The target is 1-phosphofructokinase from Microbacteriaceae.

Target sequence: MTPSPAIDWTIGVPEFSFGLVHRAAHELREPSGKGVNVSAALQRAGIPTHAILAAAGDGTEFMARELSALGVPYSFTPGGPVRTNVTLLVDGQPDTKVNTSSQALGAAERAGLADRVRALAAQGADALLTAGSLPPGTDATLHAELVALGRELGLFTAVDSSGPALVAALAAAPDLVKPNAHELAEIVGRELGTLGEVRDAARALRERHGVGCVLVSLGADGALLVDGAGELWAGARPDRVVNAVGAGDATLAGFLAARSDRRNAVRTAVRWGASAVAHPTTLFNVLPAAELDEWCTDTIDWDRPLTPDSE

Starting binder sequence: MLHLSEFKLVEAAAVAVHAAKKGDFDKPDEIADRFREEGVSEENVERFLEIYDRLADILGVRR

This is the structural model for those sequences.
């Protein structure tokens, strides 16, 4: 489920000056949103999925065309126009981003999302992911509302969000959350410098909110799974990193794809994440094992420091 | 007077509703009174209670 779907529009120019007309050297428009990216990854792996987009009007034809070309089943529920995230790439300069605003989701739009979730559950869906930022002005409890509905319907519930929306969703006790270390540090109010500190923070989330499973993504250090059966530390490193954007969505998709077996779930999560960063685009092929430096262990050095966030 | 961030208000409400659902709770009005005693603005107190009531309704918790 994607409450704020977007078009990612990347425009490259050799140089940029305010007040002048420039000609793009290249451009790319892609469908976007965390739930959309997860569905795209699942669909490419042949795993049944359905992307729900809270959007109407402008941009929905583009989204429909792109998702259809990817073979991703989708539907629209009441919402605002599809927003656009513009990335301006200027040679020798840091990237510049301009994001348009989404329309707030009111009671009718939230009811529309809930009705679509009920319909898909009745058609045999067994899991619900509610993911991404909420449109400005949307009630911070939207993800919590959808988690509570998913649990009522007997679905496996997952949340991937941040800030107040994530914290509100924790009250509904989702089966899975996938914070990165920075997002987890914000929730617990302290810096996390070692695997042991990450473990303790993830355990605190489970205890304080009743979350079933916390999968903490750690970038180059892989991921730490913390659930009722204990901890698993896994990772995968490709020969080269091309584009880290979307790695978290790929990690989440991999976990969901193999969620019936906790060890296989975390291994698949890090394998898909590592595969995604080896590709220039959001779409990726899962790399063969020979192209990955992989590990998965329950024998963990809790004093091991995390790699500094220098990328 | 203290001004709490939206994050802190949502966190306080989420923890309180989760505890109430488990049957181990402080009443939201008691939490609000503690905020007032700590110098939290009335605007923030009202926002906390609003968030609490929304989460409580979602999760089937009675105030």
């Amino acid at each position: 489920m994607t409450p704020s779907p977007a078009i990612d529009w990347t425009i490259g120019v050799p140089e940029f000056s305010f007040g002048l007309v420039h000609r793009a050297a290249h451009e790319l428009r892609e469908p976007s949103g965390k739930g959309v990216n997860v569905s795209a990854a699942l669909q490419r792996a042949g795993i049944p999925t359905h992307a729900i987009l809270a959007a109407a009007g402008d941009g929905t034809e583009f989204m429909a065309r792109e998702l259809s070309a990817l073979g991703v089943p989708y539907s629209f529920t009441p919402g605002g126009p599809v927003r656009t995230n513009v990335t301006l790439l200027v040679d020798g300069q840091p990237d510049t981003k301009v994001n348009t605003s989404s329309q707030a989701l009111g009671a009718a739009e939230r009811a529309g999302l809930a009705d679509r979730v009920r319909a898909l559950a009745a058609q045999g869906a067994d899991a619900l992911l509610t993911a991404g930022s909420l449109p400005p002005g949307t009630d911070a409890t939207l993800h919590a509302e959808l988690v509570a509905l998913g649990r009522e319907l007997g679905l496996f519930t997952a949340v991937d969000s941040s800030g107040p929306a994530l914290v509100a969703a924790l009250a509904a006790a989702p089966d899975l959350v996938k914070p990165n270390a920075h997002e987890l540090a914000e929730i617990v109010g302290r810096e996390l410098g070692t695997l042991g500190e990450v473990r303790d923070a993830a355990r605190a989330l489970r205890e304080r909110h009743g979350v079933g499973c916390v999968l903490v993504s750690l970038g180059a250090d892989g991921a730490l799974l913390v659930d009722g059966a204990g901890e698993l530390w896994a990772g995968a490193r490709p020969d080269r990193v091309v584009n880290a954007v979307g790695a978290g969505d790929a990690t989440l998709a991999g976990f969901l794809a193999a969620r019936s077996d906790r060890r296989n779930a975390v291994r698949t999560a890090v394998r898909w994440g590592a595969s995604a960063v080896a590709h220039p685009t959001t779409l990726f092929n899962v790399l063969p094992a020979a192209e990955l430096d992989e590990w998965c262990t329950d024998t963990i050095d809790w004093d091991r420091p995390l790699t500094p966030d220098s990328e | 007077m203290l001004h709490l961030s939206e994050f802190k208000l949502v966190e306080a409400a989420a923890v309180a509703v989760h505890a109430a659902k488990k049957g181990d709770f402080d009443k939201p009005d008691e939490i609000a009174d503690r905020f007032r005693e700590e110098g939290v603005s009335e605007e923030n107190v009202e926002r906390f209670l609003e968030i609490y009531d929304r989460l409580a309704d979602i999760l089937g918790v009675r105030r």

All structures here are predicted, and every judgment of binding is computed from them rather than measured.

Trial 1 makes the mutation L2I, and predicted affinity increases. Binder residue 2 lies in a loop and has no lasting target contact as either leucine or isoleucine. Elsewhere, the binder's His18 moves its hydrogen bond from the backbone of target His209 to that of Arg208, while binder Glu11 loses its salt bridge to Arg208. These shifts do not clearly explain the gain. L2I is carried into the parent sequence.

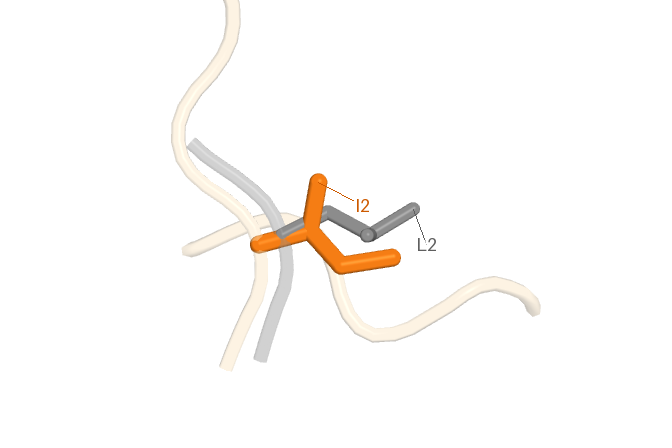
L2I, with the old binder laid onto the new pose and no target residue near enough to draw; close-ups show old side chains in gray, new ones in orange and target residues in blue. Each close-up shows one of several predicted models, with close polar atoms joined by dashes; some don't hold up in repeat predictions, and the text doesn't count them.

Trial 2, V10M + E11W, is expected to be a weaker binder. In the binder's first helix, Met10 touches the same target residues as valine did: Pro164, Val167 and Ala168. Trp11 keeps the contact with target Val167 and adds Ile187 and His209. The added bulk may fit poorly, but neither mutation can be singled out.

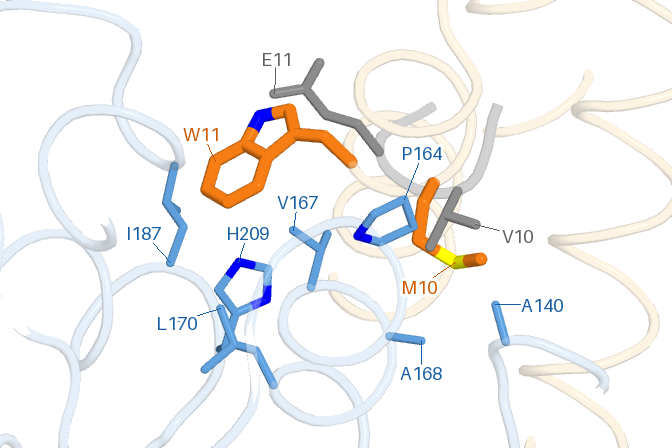
V10M + E11W among target residues including Pro164, Val167, Ala168, Ile187 and His209.

With L59F in trial 3, predicted affinity decreases. Leu59, in the binder's third helix, rests against target Ala171 and Ala172, and phenylalanine also reaches Ala148. A rigid ring may suit this alanine-lined surface less well than leucine, despite covering more of it.

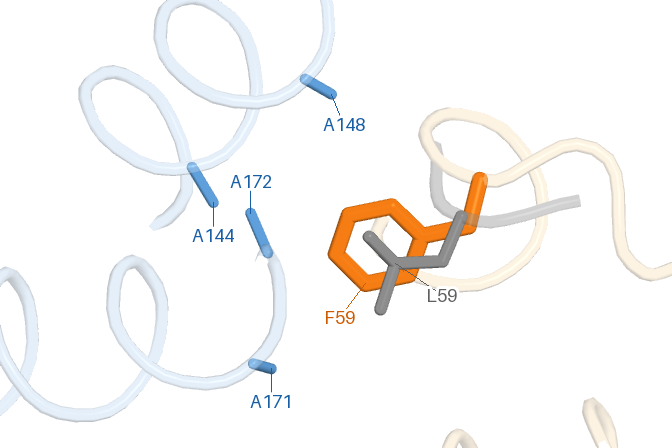
L59F beside target Ala144, Ala148, Ala171 and Ala172.

E6G, in trial 4, comes out far behind in the prediction. Binder Glu6 lies against target Pro164, whereas the variant cannot be placed reliably on the target. Glycine removes the side chain and tends to loosen helices, and either effect could be responsible.

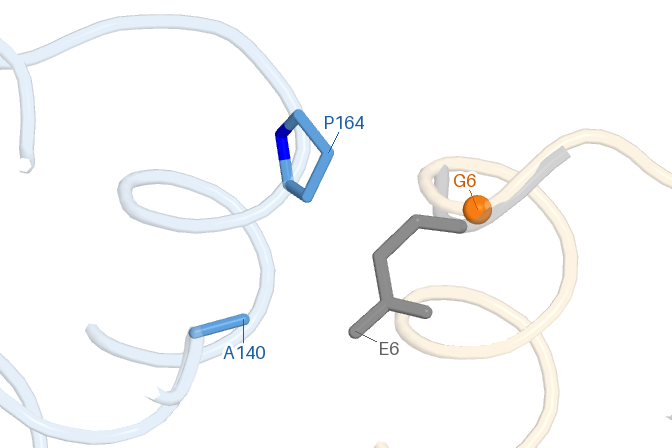
E6G laid onto the earlier design's pose, near target Ala140 and Pro164.

Trial 5 combines E11R + L55R, and predicted affinity drops sharply. In the parent sequence, Glu11 touches target Val167 and Leu55 touches target Thr141. The variant has no dependable pose, so its contacts cannot be read. Long, positively charged side chains may be hard to accommodate at one or both sites.

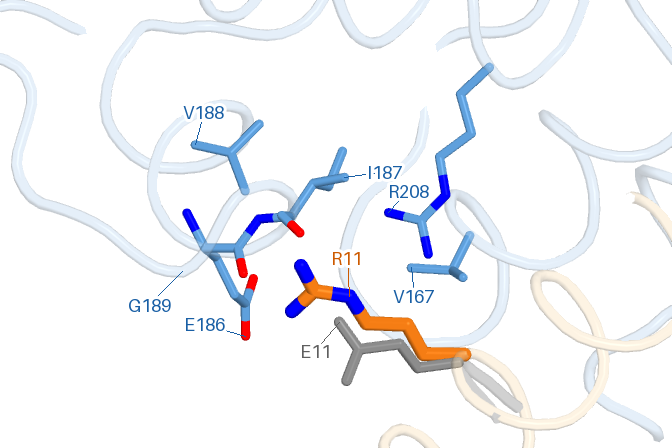
E11R laid onto the earlier design's pose, near target Val167, Glu186, Ile187 and Arg208.

Trial 6 takes E11R alone and is expected to be a weaker binder than the parent sequence. Arg11 still touches target Val167 and donates a hydrogen bond to the backbone of Ile187. However, the hydrogen bonds from binder His18 and Lys21 to the backbones of target Arg208 and Ala171 disappear, with His18 switching to His209. The setback is smaller than in trial 5, suggesting that L55R added to the damage there.

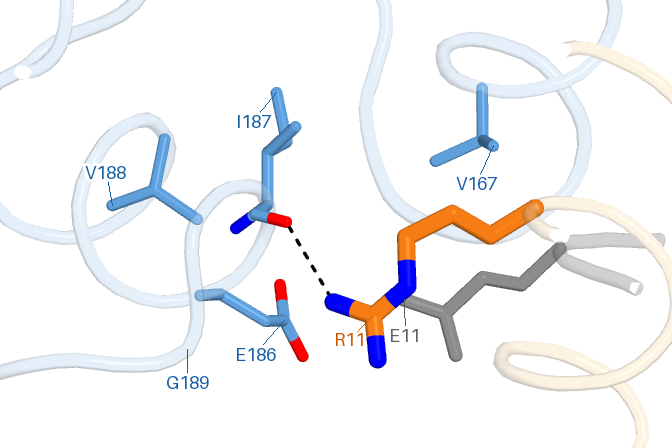
E11R beside target Val167, Glu186, Ile187, Val188 and Gly189.

In trial 7, I58L comes out behind in the prediction. Ile58, in the binder's third helix, touches target Thr141 and Glu145, but leucine keeps only Glu145. Binder Lys21 again loses its hydrogen bond to target Ala171. The two side chains are equal in size, so branching shape probably matters here.

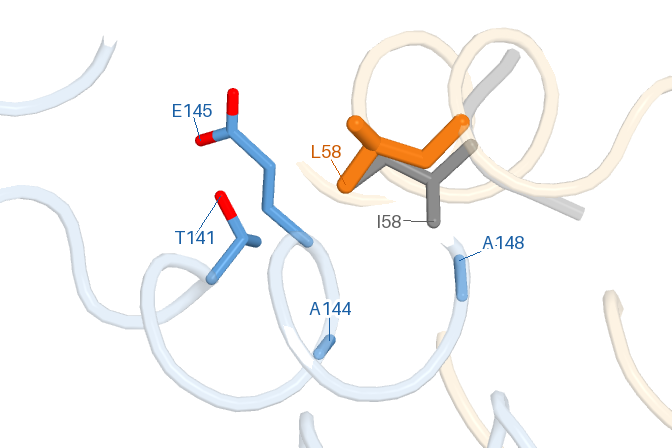
I58L beside target Thr141, Ala144, Glu145 and Ala148.

Predicted affinity falls steeply with I58A + L59I in trial 8. Binder Ala58 no longer reaches target Thr141, and Ile59 trades target Ala171 for Ala148. Farther away, binder Glu6 leaves target Pro164 and binder His18 loses its hold on target Arg208. Shrinking one hydrophobic side chain while reshaping its neighbor may unsettle the wider interface.

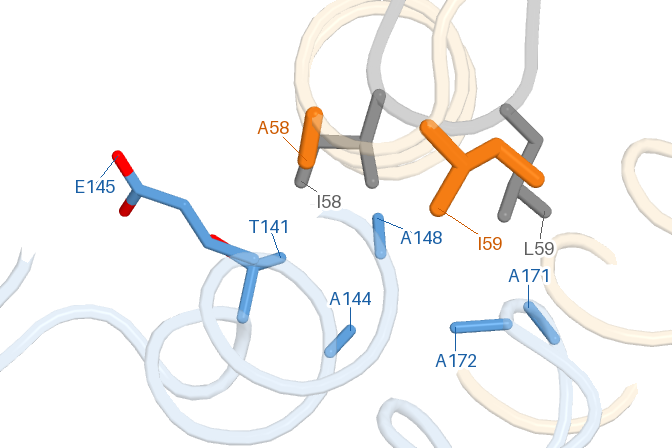
I58A + L59I near target Thr141, Glu145, Ala148, Ala171 and Ala172.

Trial 9, F7Q, is expected to be a stronger binder. Phe7, in the binder's first helix, spans target Gly163, Pro164, Val167, Glu186 and Ile187. Glutamine stays on Gly163, Pro164 and Val167 and gives up the rest. A polar side chain may be easier to place near acidic Glu186, although the contacts alone do not account for the gain. F7Q joins the parent sequence.

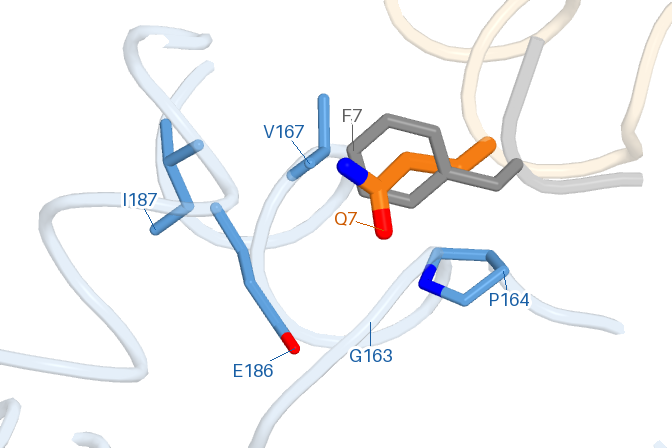
F7Q beside target Gly163, Pro164, Val167, Glu186 and Ile187.

With A14V + V15D in trial 10, predicted affinity increases. Binder Ala14 only grazes target Ala171 and His209, whereas valine sits against Val167 and Ala171. Binder Val15 has no persistent contact, but aspartate forms a salt bridge with target Arg208. Better hydrophobic filling and a matched charge are both plausible contributors, and their shares are unknown. Both mutations enter the parent sequence.

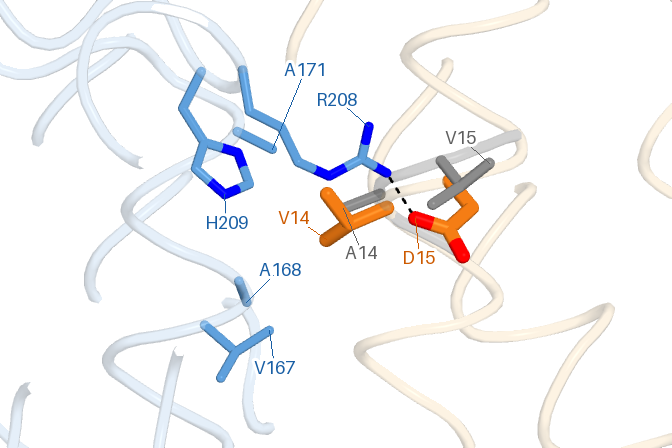
A14V + V15D near target Val167, Ala168, Ala171, Arg208 and His209.

Trial 11 reverses an earlier change with Q7F, and predicted affinity is essentially unchanged. Binder Phe7 regains target Glu186 and Ile187 without evident benefit. Glutamine's earlier advantage therefore seems to depend on the surrounding sequence, and it is no general rule for this site. The parent sequence keeps Gln7.

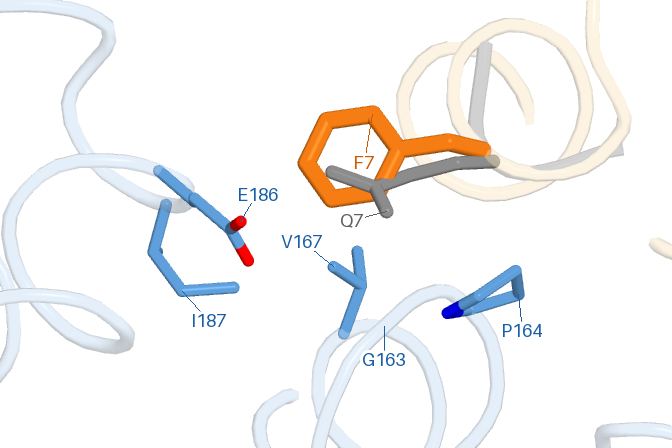
Q7F beside target Gly163, Pro164, Val167, Glu186 and Ile187.

H18L + K21V, in trial 12, is expected to be a much weaker binder. Binder His18 lies against target Arg208 and His209 and hydrogen-bonds to both, while binder Lys21 bonds to the backbone of target Ala171. Leu18 merely brushes the target, and Val21 makes no regular contact. Neither side chain can form hydrogen bonds, which probably explains the loss, though the mutations are not separated.

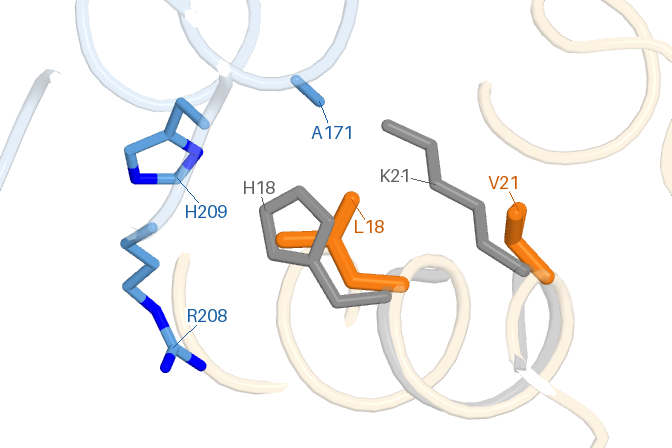
H18L + K21V near target Ala171, Arg208 and His209.

E6M, in trial 13, comes out about level in the prediction and is not kept. Binder Met6 rests on target Pro164 just as glutamate does. Taken with the glycine result, this suggests that position 6 needs a helix-friendly side chain that reaches the proline, with charge mattering little.

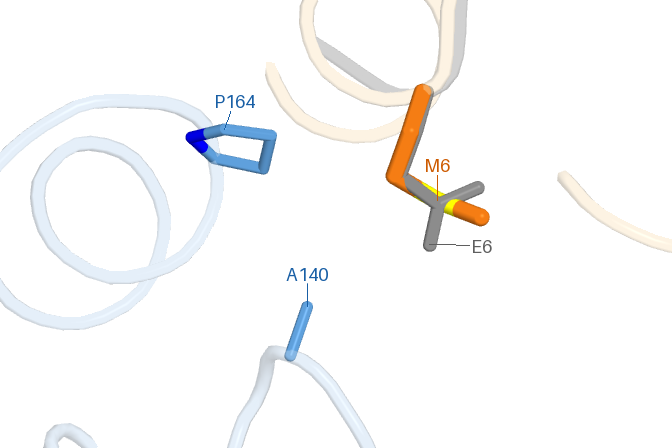
E6M beside target Ala140 and Pro164.

Trial 14 applies E11R to the updated parent sequence, and predicted affinity decreases greatly. Binder Glu11 makes only marginal contact with target Val167. Arg11 hydrogen-bonds to the backbone of target Ala171, but the binder now adopts a different pose. A positive charge near target Arg208 may disfavor the original arrangement, which would also fit the earlier arginine trials.

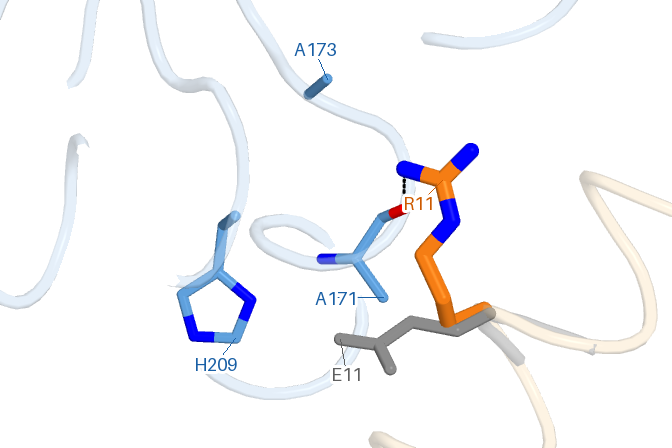
E11R, with the old binder laid onto the new pose, near target Ala171, Ala173 and His209.

In trial 15, V10L is expected to be a weaker binder. Binder Val10 nestles against target Val167 and Ala168. Leucine touches Pro164 instead, and binder Glu6 loses its own contact with that proline. Compact valine appears to fit better than a longer side chain, consistent with the methionine variant in trial 2.

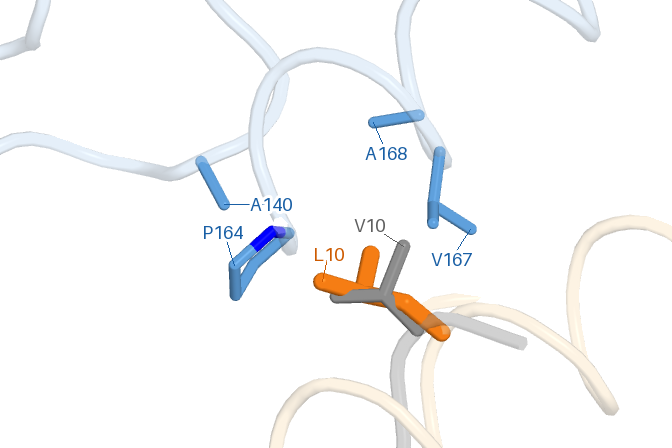
V10L beside target Ala140, Pro164, Val167 and Ala168.

L55H, in trial 16, falls far behind in the prediction. Binder His55 keeps leucine's contact with target Thr141, reaches Ala168 and hydrogen-bonds to its backbone. The new bond may not repay the cost of burying a polar ring on a largely nonpolar surface. The arginine variant in trial 5 fits the same preference for a hydrophobic residue.

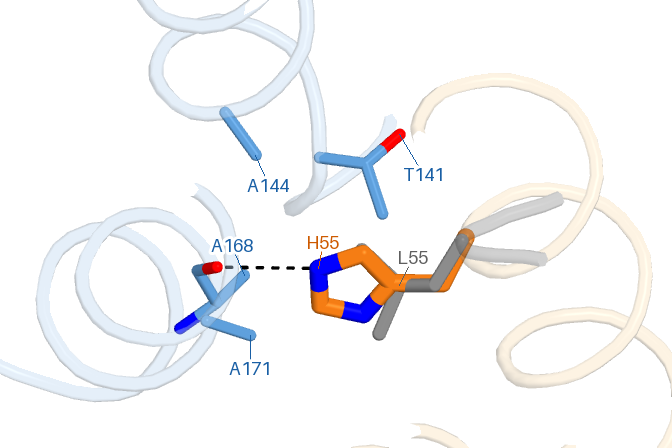
L55H beside target Thr141, Ala144, Ala168 and Ala171.

Trial 17 pairs D15Y + L59S, and predicted affinity decreases markedly. Binder Tyr15 loses the salt bridge to target Arg208 and finds no stable replacement. Binder Ser59 exchanges leucine's nonpolar contacts with target Ala171 and Ala172 for a hydrogen bond to the Ala171 backbone. Either loss could matter, and a new salt bridge between binder Arg47 and target Asp139 does not rescue the design.

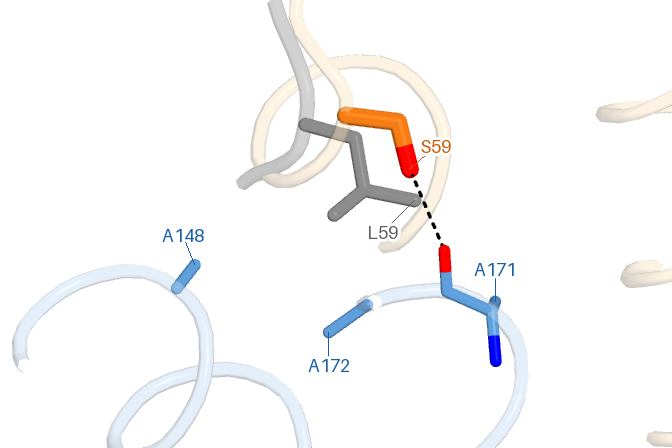
L59S beside target Ala148, Ala171 and Ala172.

The best design overall is the one from trial 10, carrying L2I + F7Q + A14V + V15D. It is expected to be a much stronger binder than the starting design, and its interface is predicted with confidence.

Final binder sequence: MIHLSEQKLVEAAVDAVHAAKKGDFDKPDEIADRFREEGVSEENVERFLEIYDRLADILGVRR

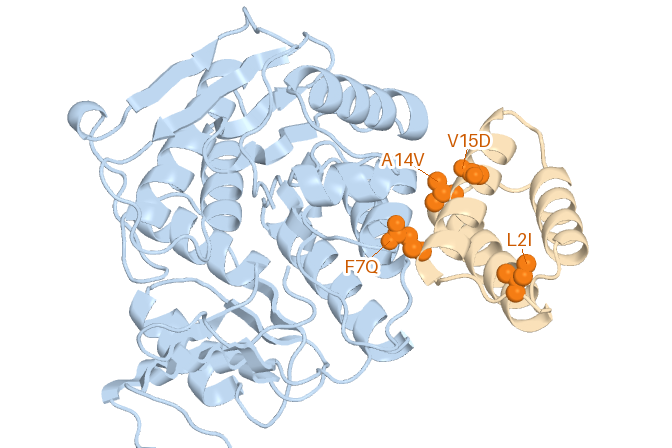
The whole final complex, with the target in pale blue, the binder in pale orange and side chains that differ from the start as orange spheres.

Against this target, the predictions favor compact hydrophobic residues on the binder's first helix, with Val10 and Val14 covering target Val167, Ala168 and Ala171. Binder position 6 accepts glutamate or methionine against target Pro164, and position 7 accepts glutamine or phenylalanine. Farther along, they favor binder Asp15 opposite target Arg208, His18 hydrogen-bonding to target Arg208 and His209, and Lys21 reaching the target's Ala171 backbone, although these three, like Val14, were changed only in paired mutations. On the third helix, they favor aliphatic side chains: Leu55 on target Thr141, Ile58 on Glu145, and Leu59 on Ala171 and Ala172. Binder Arg54 also forms a salt bridge with target Glu145, but was never varied.

The predictions disfavor glycine at binder position 6, longer side chains at 10, arginine at 11, polar residues at 55, and resizing or reshaping 58 and 59. Extra contacts or a new hydrogen bond do not in themselves raise predicted affinity, and close fit with suitable chemistry appears to count for more.